Client: The target is the zinc finger/thioredoxin putative domain-containing protein from Bacteria.
Target sequence: MSSETVMKWIEAGKSIATDPTIKVLCPVCQKTYLQVTDISNENNPSEIERQMLCNKCGAFNALRLTR
Starting binder sequence: GPAYNYVVYSKDGNVKAKEYADLSPRQRKILERAQEIAEKYLPDIVDRYRFIFYATQALFAKSKKEREEVYKKYKKFYPEKAWLLDEIIKIIEA

The predicted pose of the binder on its target:
Amino acid sequence: MSSETVMKWIEAGKSIATDPTIKVLCPVCQKTYLQVTDISNENNPSEIERQMLCNKCGAFNALRLTR
Amino acid sequence: GPAYNYVVYSKDGNVKAKEYADLSPRQRKILERAQEIAEKYLPDIVDRYRFIFYATQALFAKSKKEREEVYKKYKKFYPEKAWLLDEIIKIIEA
């Protein structure tokens, strides 16, 4: 179960890294799409944290992207 | 919840995850303590999961320097909550 969930997070991360608008089901609950939010660092604006949140179960992960 | 069992990273689009297969008893106790802190001080469930994510990154950091970078990032994004993560880091480094 945790190994399968990890693989779902990796696949979600790969998709959302490429396209933040792609609809991906929450890897944990599988009941709603992940909400994607980009947060930038004012002191390092080339660094973006792309957050992936399930509003139903609260599951959360983030990607570190550099622009 | 088991959200603390995995961490996903990307740099320049290369997505990775840290393995969660076996937590040591000490690692489990630290994450349970992080969950207790989150439940006590963070009423919003989103803030709880975000805290557990950063606590997990701190626990699996490869060095003290890497763990300090995790703390600085959490503090930059969540300045009023940074002392919560510092408590977990103190336990990790004890």
All structures and binding effects discussed here are computed, not measured.

Client: Take Y9→R first, in strand 1 of the binder. The incumbent is the starting design, and the model settles on no reliable placement for it, so what Y9 touches is unknown. Is the candidate affinity-enhancing, affinity-reducing or neutral?

Consultant: Predicted affinity-reducing, so the incumbent stays. The candidate has no dependable placement either. The replacement trades an aromatic ring for a positive charge, but without contacts the loss can't be explained.

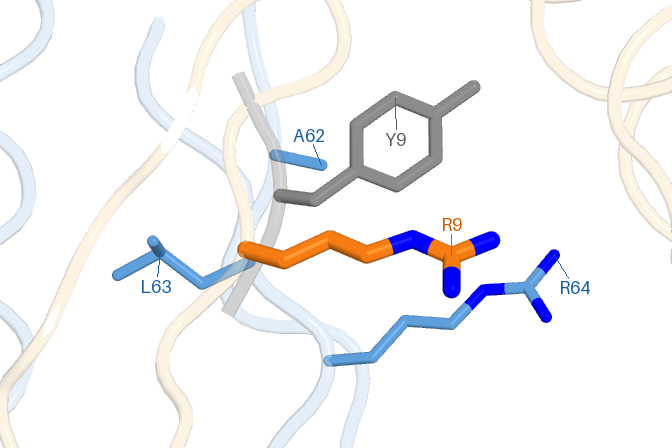
Close-up of Y9→R, with the old side chain in gray, the new one in orange and target residues A62, L63 and R64 in blue. Throughout, dashed lines are the polar contacts of just the one model drawn; only those that persist from model to model count as bonds in the text.

Client: Next is F53→L, in helix 2 of the binder. The old contacts are again unknown. Does it enhance binding?

Consultant: No, it is predicted to reduce binding, and the incumbent is retained. Leucine is still greasy but smaller and not aromatic. Losing the ring may matter, though with no trustworthy pose before or after, that is only a guess.

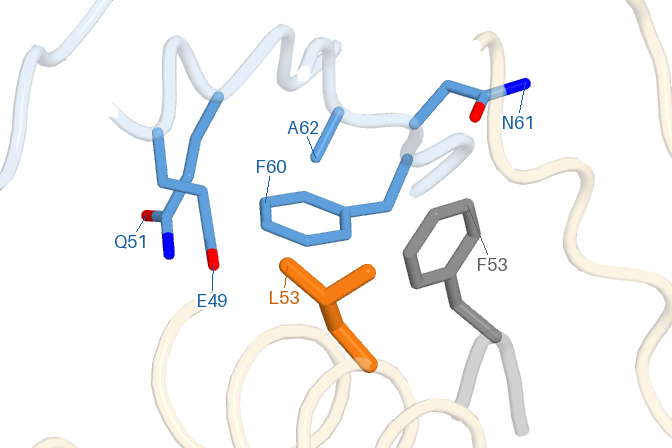
Close-up of F53→L, with target residues E49, Q51, F60, N61 and A62.

Client: Now G13→Y, in a binder loop, where the smallest residue gives way to a large aromatic one. No contacts are known for G13. Does this favour or disfavour binding?

Consultant: The prediction is that it disfavours binding, so the incumbent doesn't change. The new tyrosine has no reliable contacts to report. Bulk may suit this loop poorly, but the model doesn't show why.

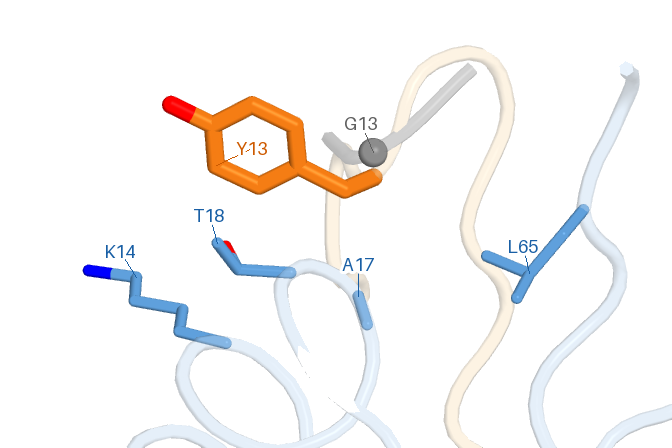
Close-up of G13→Y, with target residues K14, A17, T18 and L65.

Client: The next candidate carries four replacements: Y6→S in a loop, R50→W in helix 2, F77→I in helix 3 and Y78→V in a loop. None of the old residues has an established contact. How would you classify it?

Consultant: As affinity-reducing, by prediction; the incumbent holds. Three aromatic rings are removed and one is added in place of a charge. Because the four changes arrive together, and still without a settled pose, no single one can be blamed.

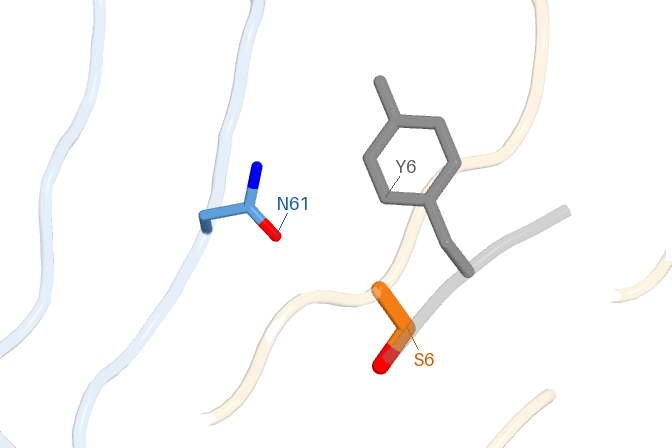
Close-up of Y6→S, with the old binder laid onto the new pose and target residue N61 drawn.

Client: Then take F77→I alone, in helix 3, on the same incumbent. F77's contacts remain unknown. Does it improve binding?

Consultant: No, binding is predicted to weaken, and the incumbent remains. This isolates one member of the previous set: F77→I is unfavourable by itself. Isoleucine keeps the greasy character but loses the flat ring, which may be what counts, though no contacts confirm it.

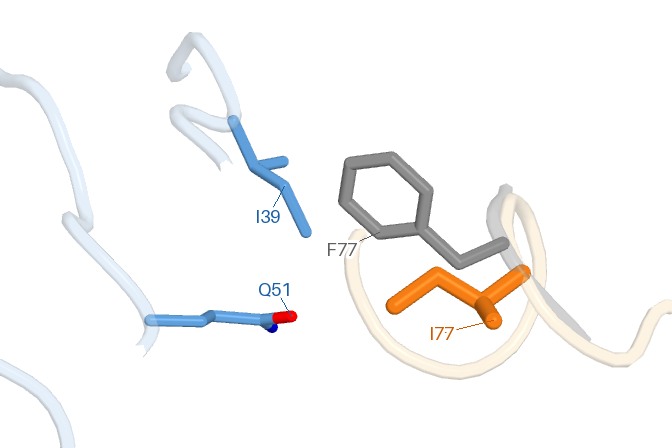
Close-up of F77→I, with the old binder laid onto the new pose and target residues I39 and Q51 drawn.

Client: V15→H, in strand 2, puts a polar ring where there was a small greasy side chain. V15 has no reliable contacts yet. Does it favour binding?

Consultant: It is predicted to disfavour it, so the incumbent stands. H15 has no dependable contacts either. A greasy side chain may be preferred here, but that rests on the outcome alone.

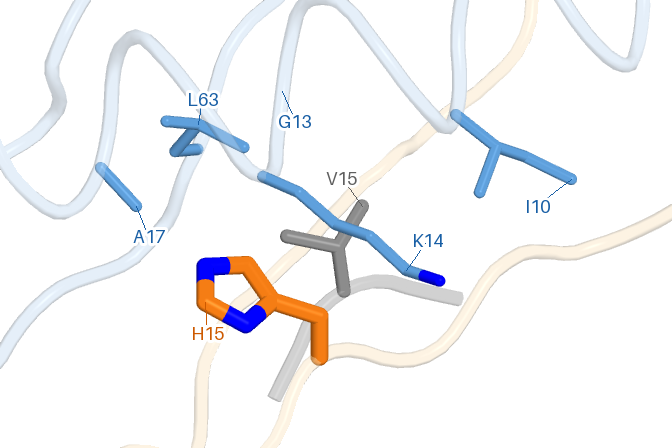
Close-up of V15→H, with target residues I10, G13, K14, A17 and L63.

Client: Another set of four: N5→Q and Y6→P in the loop before strand 1, and V46→S and F53→H in helix 2. The old contacts are unknown throughout. Enhancing, reducing or neutral?

Consultant: Predicted affinity-enhancing, and this candidate becomes the incumbent. It also has a confident pose. Q5 lightly touches the target's W9 and V28. P6 sits against V6 and W9, and its backbone hydrogen-bonds to N61. S46 lies against G58, and H53 against F60, N61 and A62. The new side chains suit their neighbours, with proline beside greasy residues and histidine beside an aromatic one, but credit belongs to the set, not to any one member.

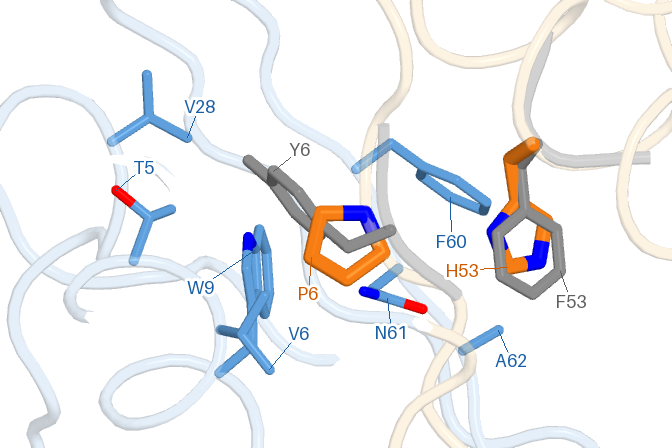
Close-up of Y6→P and F53→H, with target residues T5, V6, W9, V28, F60, N61 and A62.

Client: From that incumbent, four more: Q5→M in the loop, V7→M in strand 1, K16→Q in strand 2 and S46→Q in helix 2. Q5 lightly touches W9 and V28, V7 grazes N61, K16 grazes I10, and S46 rests on G58. Does the candidate bind better?

Consultant: No, the prediction is weaker binding, and the incumbent is kept. The reliable pose is lost, so none of the new residues has a contact to cite. S46 faces a glycine, where a longer glutamine might crowd, but the four changes can't be separated.

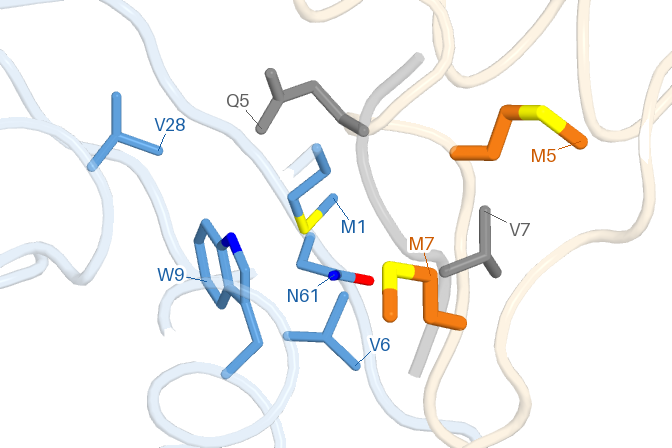
Close-up of V7→M and Q5→M, with target residues M1, V6, W9, V28 and N61.

Client: R50→V, in helix 2. R50 lies along the target's F60. Does shortening it and removing its charge favour binding?

Consultant: It is predicted to disfavour binding, leaving the incumbent in place. The confident pose disappears, so V50 has no known contacts. The short side chain probably can't cover F60 as the long arginine does.

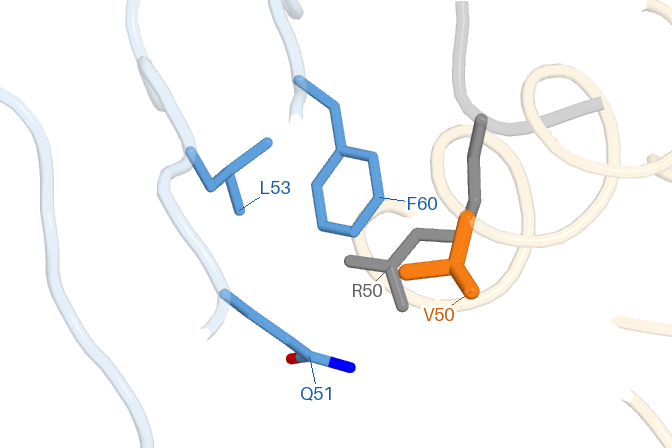
Close-up of R50→V, with target residues Q51, L53 and F60.

Client: V8→L, in strand 1, is a small step up in greasy bulk. V8 packs against W9, N61 and L63, and its backbone hydrogen-bonds to N61. How do you classify the candidate?

Consultant: Affinity-enhancing, by prediction, and it takes over as the incumbent. L8 keeps all of those contacts and adds I10. Q5 also gains a hydrogen bond to W9, while V15 gives up its packing on I10. The likely reason is that the larger side chain fills more of a greasy patch.

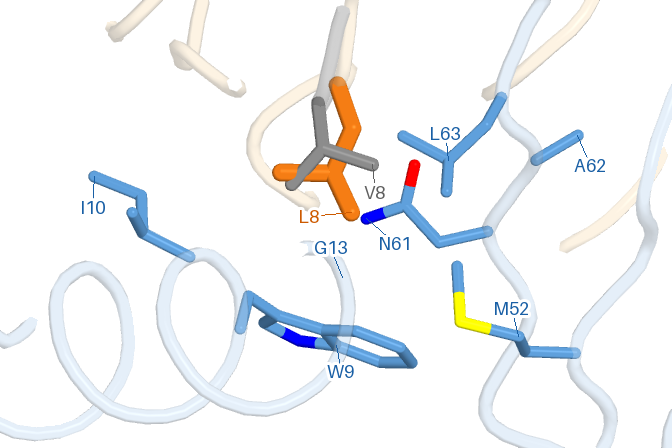
Close-up of V8→L, with target residues W9, I10, G13, M52, N61, A62 and L63.

Client: Q57→E, in helix 2, turns a neutral side chain negative. Q57 only grazes the target's E49, which is itself negative. Does the replacement enhance binding?

Consultant: Yes, it is predicted to, and the candidate becomes the incumbent. Yet the one contact listed is E57 close to E49, two like charges that should repel. The contacts therefore don't explain the gain.

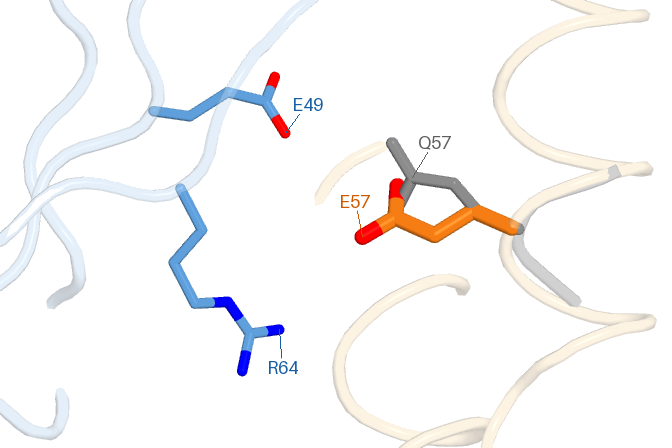
Close-up of Q57→E, with target residues E49 and R64.

Client: R50→K revisits position 50 in helix 2, this time keeping the positive charge and most of the length. R50 still lies on F60. Does it favour binding?

Consultant: It is predicted to favour binding, so this is the new incumbent. K50 covers F60 just as R50 did, so the contacts don't say why lysine does better. With the valine result in mind, a long, positively charged side chain seems to suit this spot.

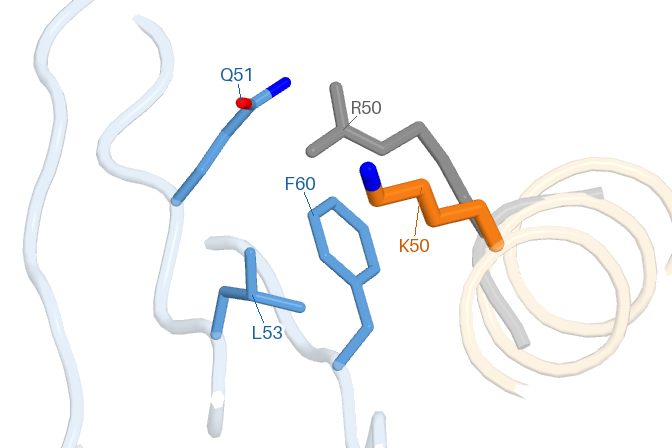
Close-up of R50→K, with target residues Q51, L53 and F60.

Client: S10→D, in strand 1, brings a negative charge near the target's R64. S10 only brushes L63 and R64. Enhancing, reducing or neutral?

Consultant: Predicted strongly affinity-reducing; the incumbent stays. D10 merely brushes R64, while the binder's E66 forms a salt bridge with it. Meanwhile L8 loses its packing on W9 and its backbone hydrogen bond to N61. Those losses in the same strand plausibly outweigh any gain in charge.

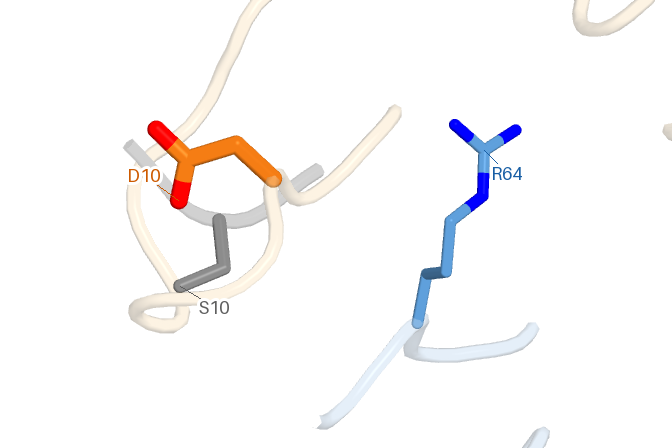
Close-up of S10→D, with target residue R64.

Client: Y54→F, in helix 2, removes just a hydroxyl. Y54 hydrogen-bonds to E49 and Q51 and packs on F60. Does binding improve?

Consultant: No, it is predicted to drop sharply, and the incumbent survives. F54 only grazes E49; the hydrogen bonds and the packing on F60 are gone. Phenylalanine can't replace the hydroxyl's hydrogen bonds, which probably accounts for much of the loss.

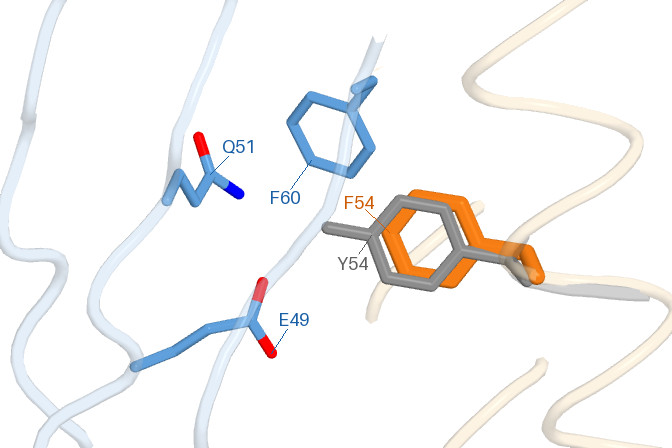
Close-up of Y54→F, with target residues E49, Q51 and F60.

Client: K73→R, in helix 3, swaps one positive side chain for another. K73 packs on E49 and forms a salt bridge with it, but sits near the like-charged R64. Does the replacement favour binding?

Consultant: It is predicted to favour binding, and it becomes the incumbent. R73 keeps the salt bridge with E49 and now packs on R64, despite the like charge. Elsewhere, K50 adds packing on L53, F77 packs on E49, and E57 is no longer listed close to E49. Arginine's larger charged group may let it serve both neighbours.

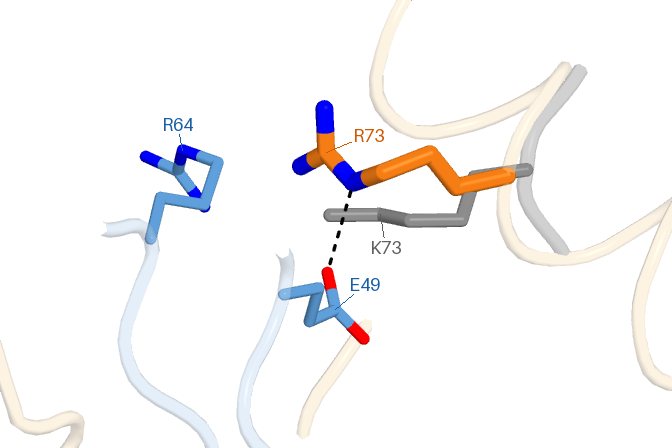
Close-up of K73→R, with target residues E49 and R64.

Client: Try Y54→F again on this new incumbent. Y54 hydrogen-bonds to E49 and Q51 and packs on both E49 and F60. What is the class now?

Consultant: Affinity-reducing again, by prediction, though not as severely; the incumbent remains. F54 still packs on F60, but both hydrogen bonds vanish. K50 also loses L53, and E57 loses a salt bridge with R64. The ring alone seems not to be enough at this position.

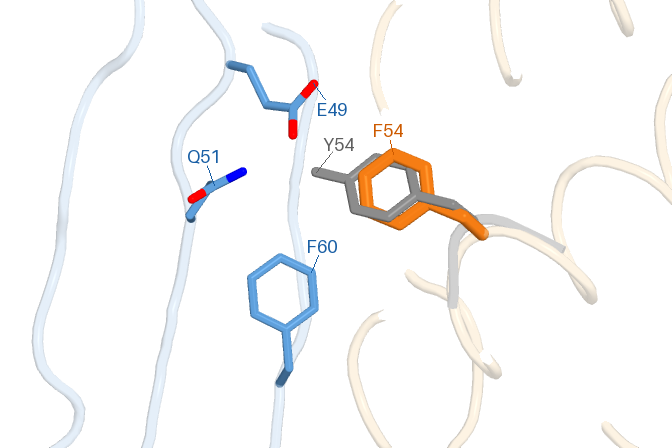
Close-up of Y54→F on the newer incumbent, with target residues E49, Q51 and F60.

Client: And Y9→R once more, now that strand 1 has a defined pose. Y9 just grazes L63. Does it enhance binding here?

Consultant: No, it is predicted to reduce binding, so the incumbent is unchanged. R9 sits near R64, positive beside positive, which is a likely source of the penalty. E66 gains a salt bridge with R64, but L8 loses its backbone hydrogen bond to N61 and F77 its packing on E49.

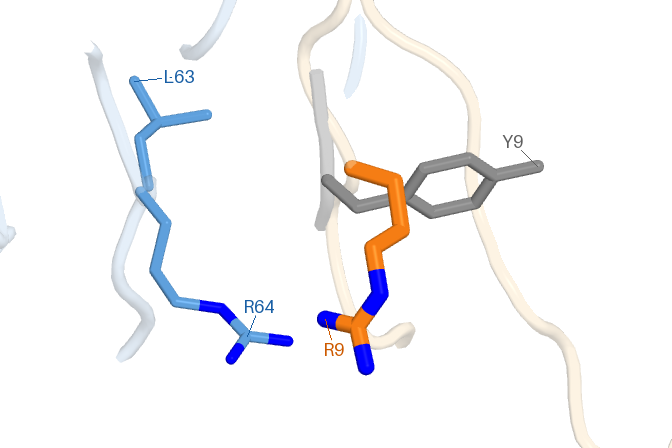
Close-up of Y9→R on the newer incumbent, with target residues L63 and R64.

Client: Which design is best overall?

Consultant: The incumbent that K73→R produced, predicted to be far better than the start and placed with confidence.
Best design sequence: GPAYQPVLYSKDGNVKAKEYADLSPRQRKILERAQEIAEKYLPDISDRYKFIHYATEALFAKSKKEREEVYKRYKKFYPEKAWLLDEIIKIIEA

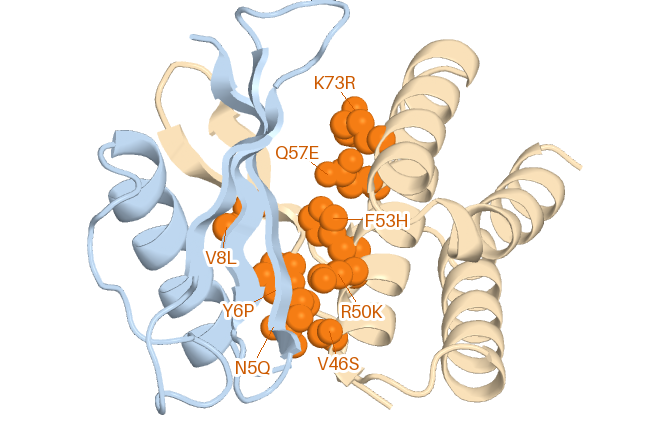
The whole final complex, with the target in pale blue, the binder in pale orange and the side chains that differ from the start as orange spheres.

Client: What does this target want from a binder?

Consultant: The predictions favour three things. First, a greasy strand 1 edge: L8 against W9, I10, N61 and L63, where leucine beats valine. V15 beside it packs on G13, K14 and L63, and histidine did worse there. Near R64, avoid arginine at position 9, which lost in both settings, and aspartate at position 10.

Second, a helix 2 that mixes rings, hydrogen bonds and charge. Keep tyrosine at 54 for E49, Q51 and F60; phenylalanine lost twice. Keep a long, positive side chain at 50 over F60 and L53, preferably lysine, and avoid valine. Glutamate is favoured at 57, where it ends up in a salt bridge with R64, though its contacts didn't explain the gain when it was introduced.

Third, a helix 3 with arginine at 73 to pair with E49, and phenylalanine at 77, which packs on I39 and E49; isoleucine did worse there.

Hold the rest more loosely. Q5, P6, S46 and H53 came in together, so their separate worth is unknown, though P6 against M1, V6 and W9 and H53 against F60, N61 and A62 look well matched. The set with methionine at 5 and 7 and glutamine at 16 and 46 did worse, but it doesn't show which change hurt.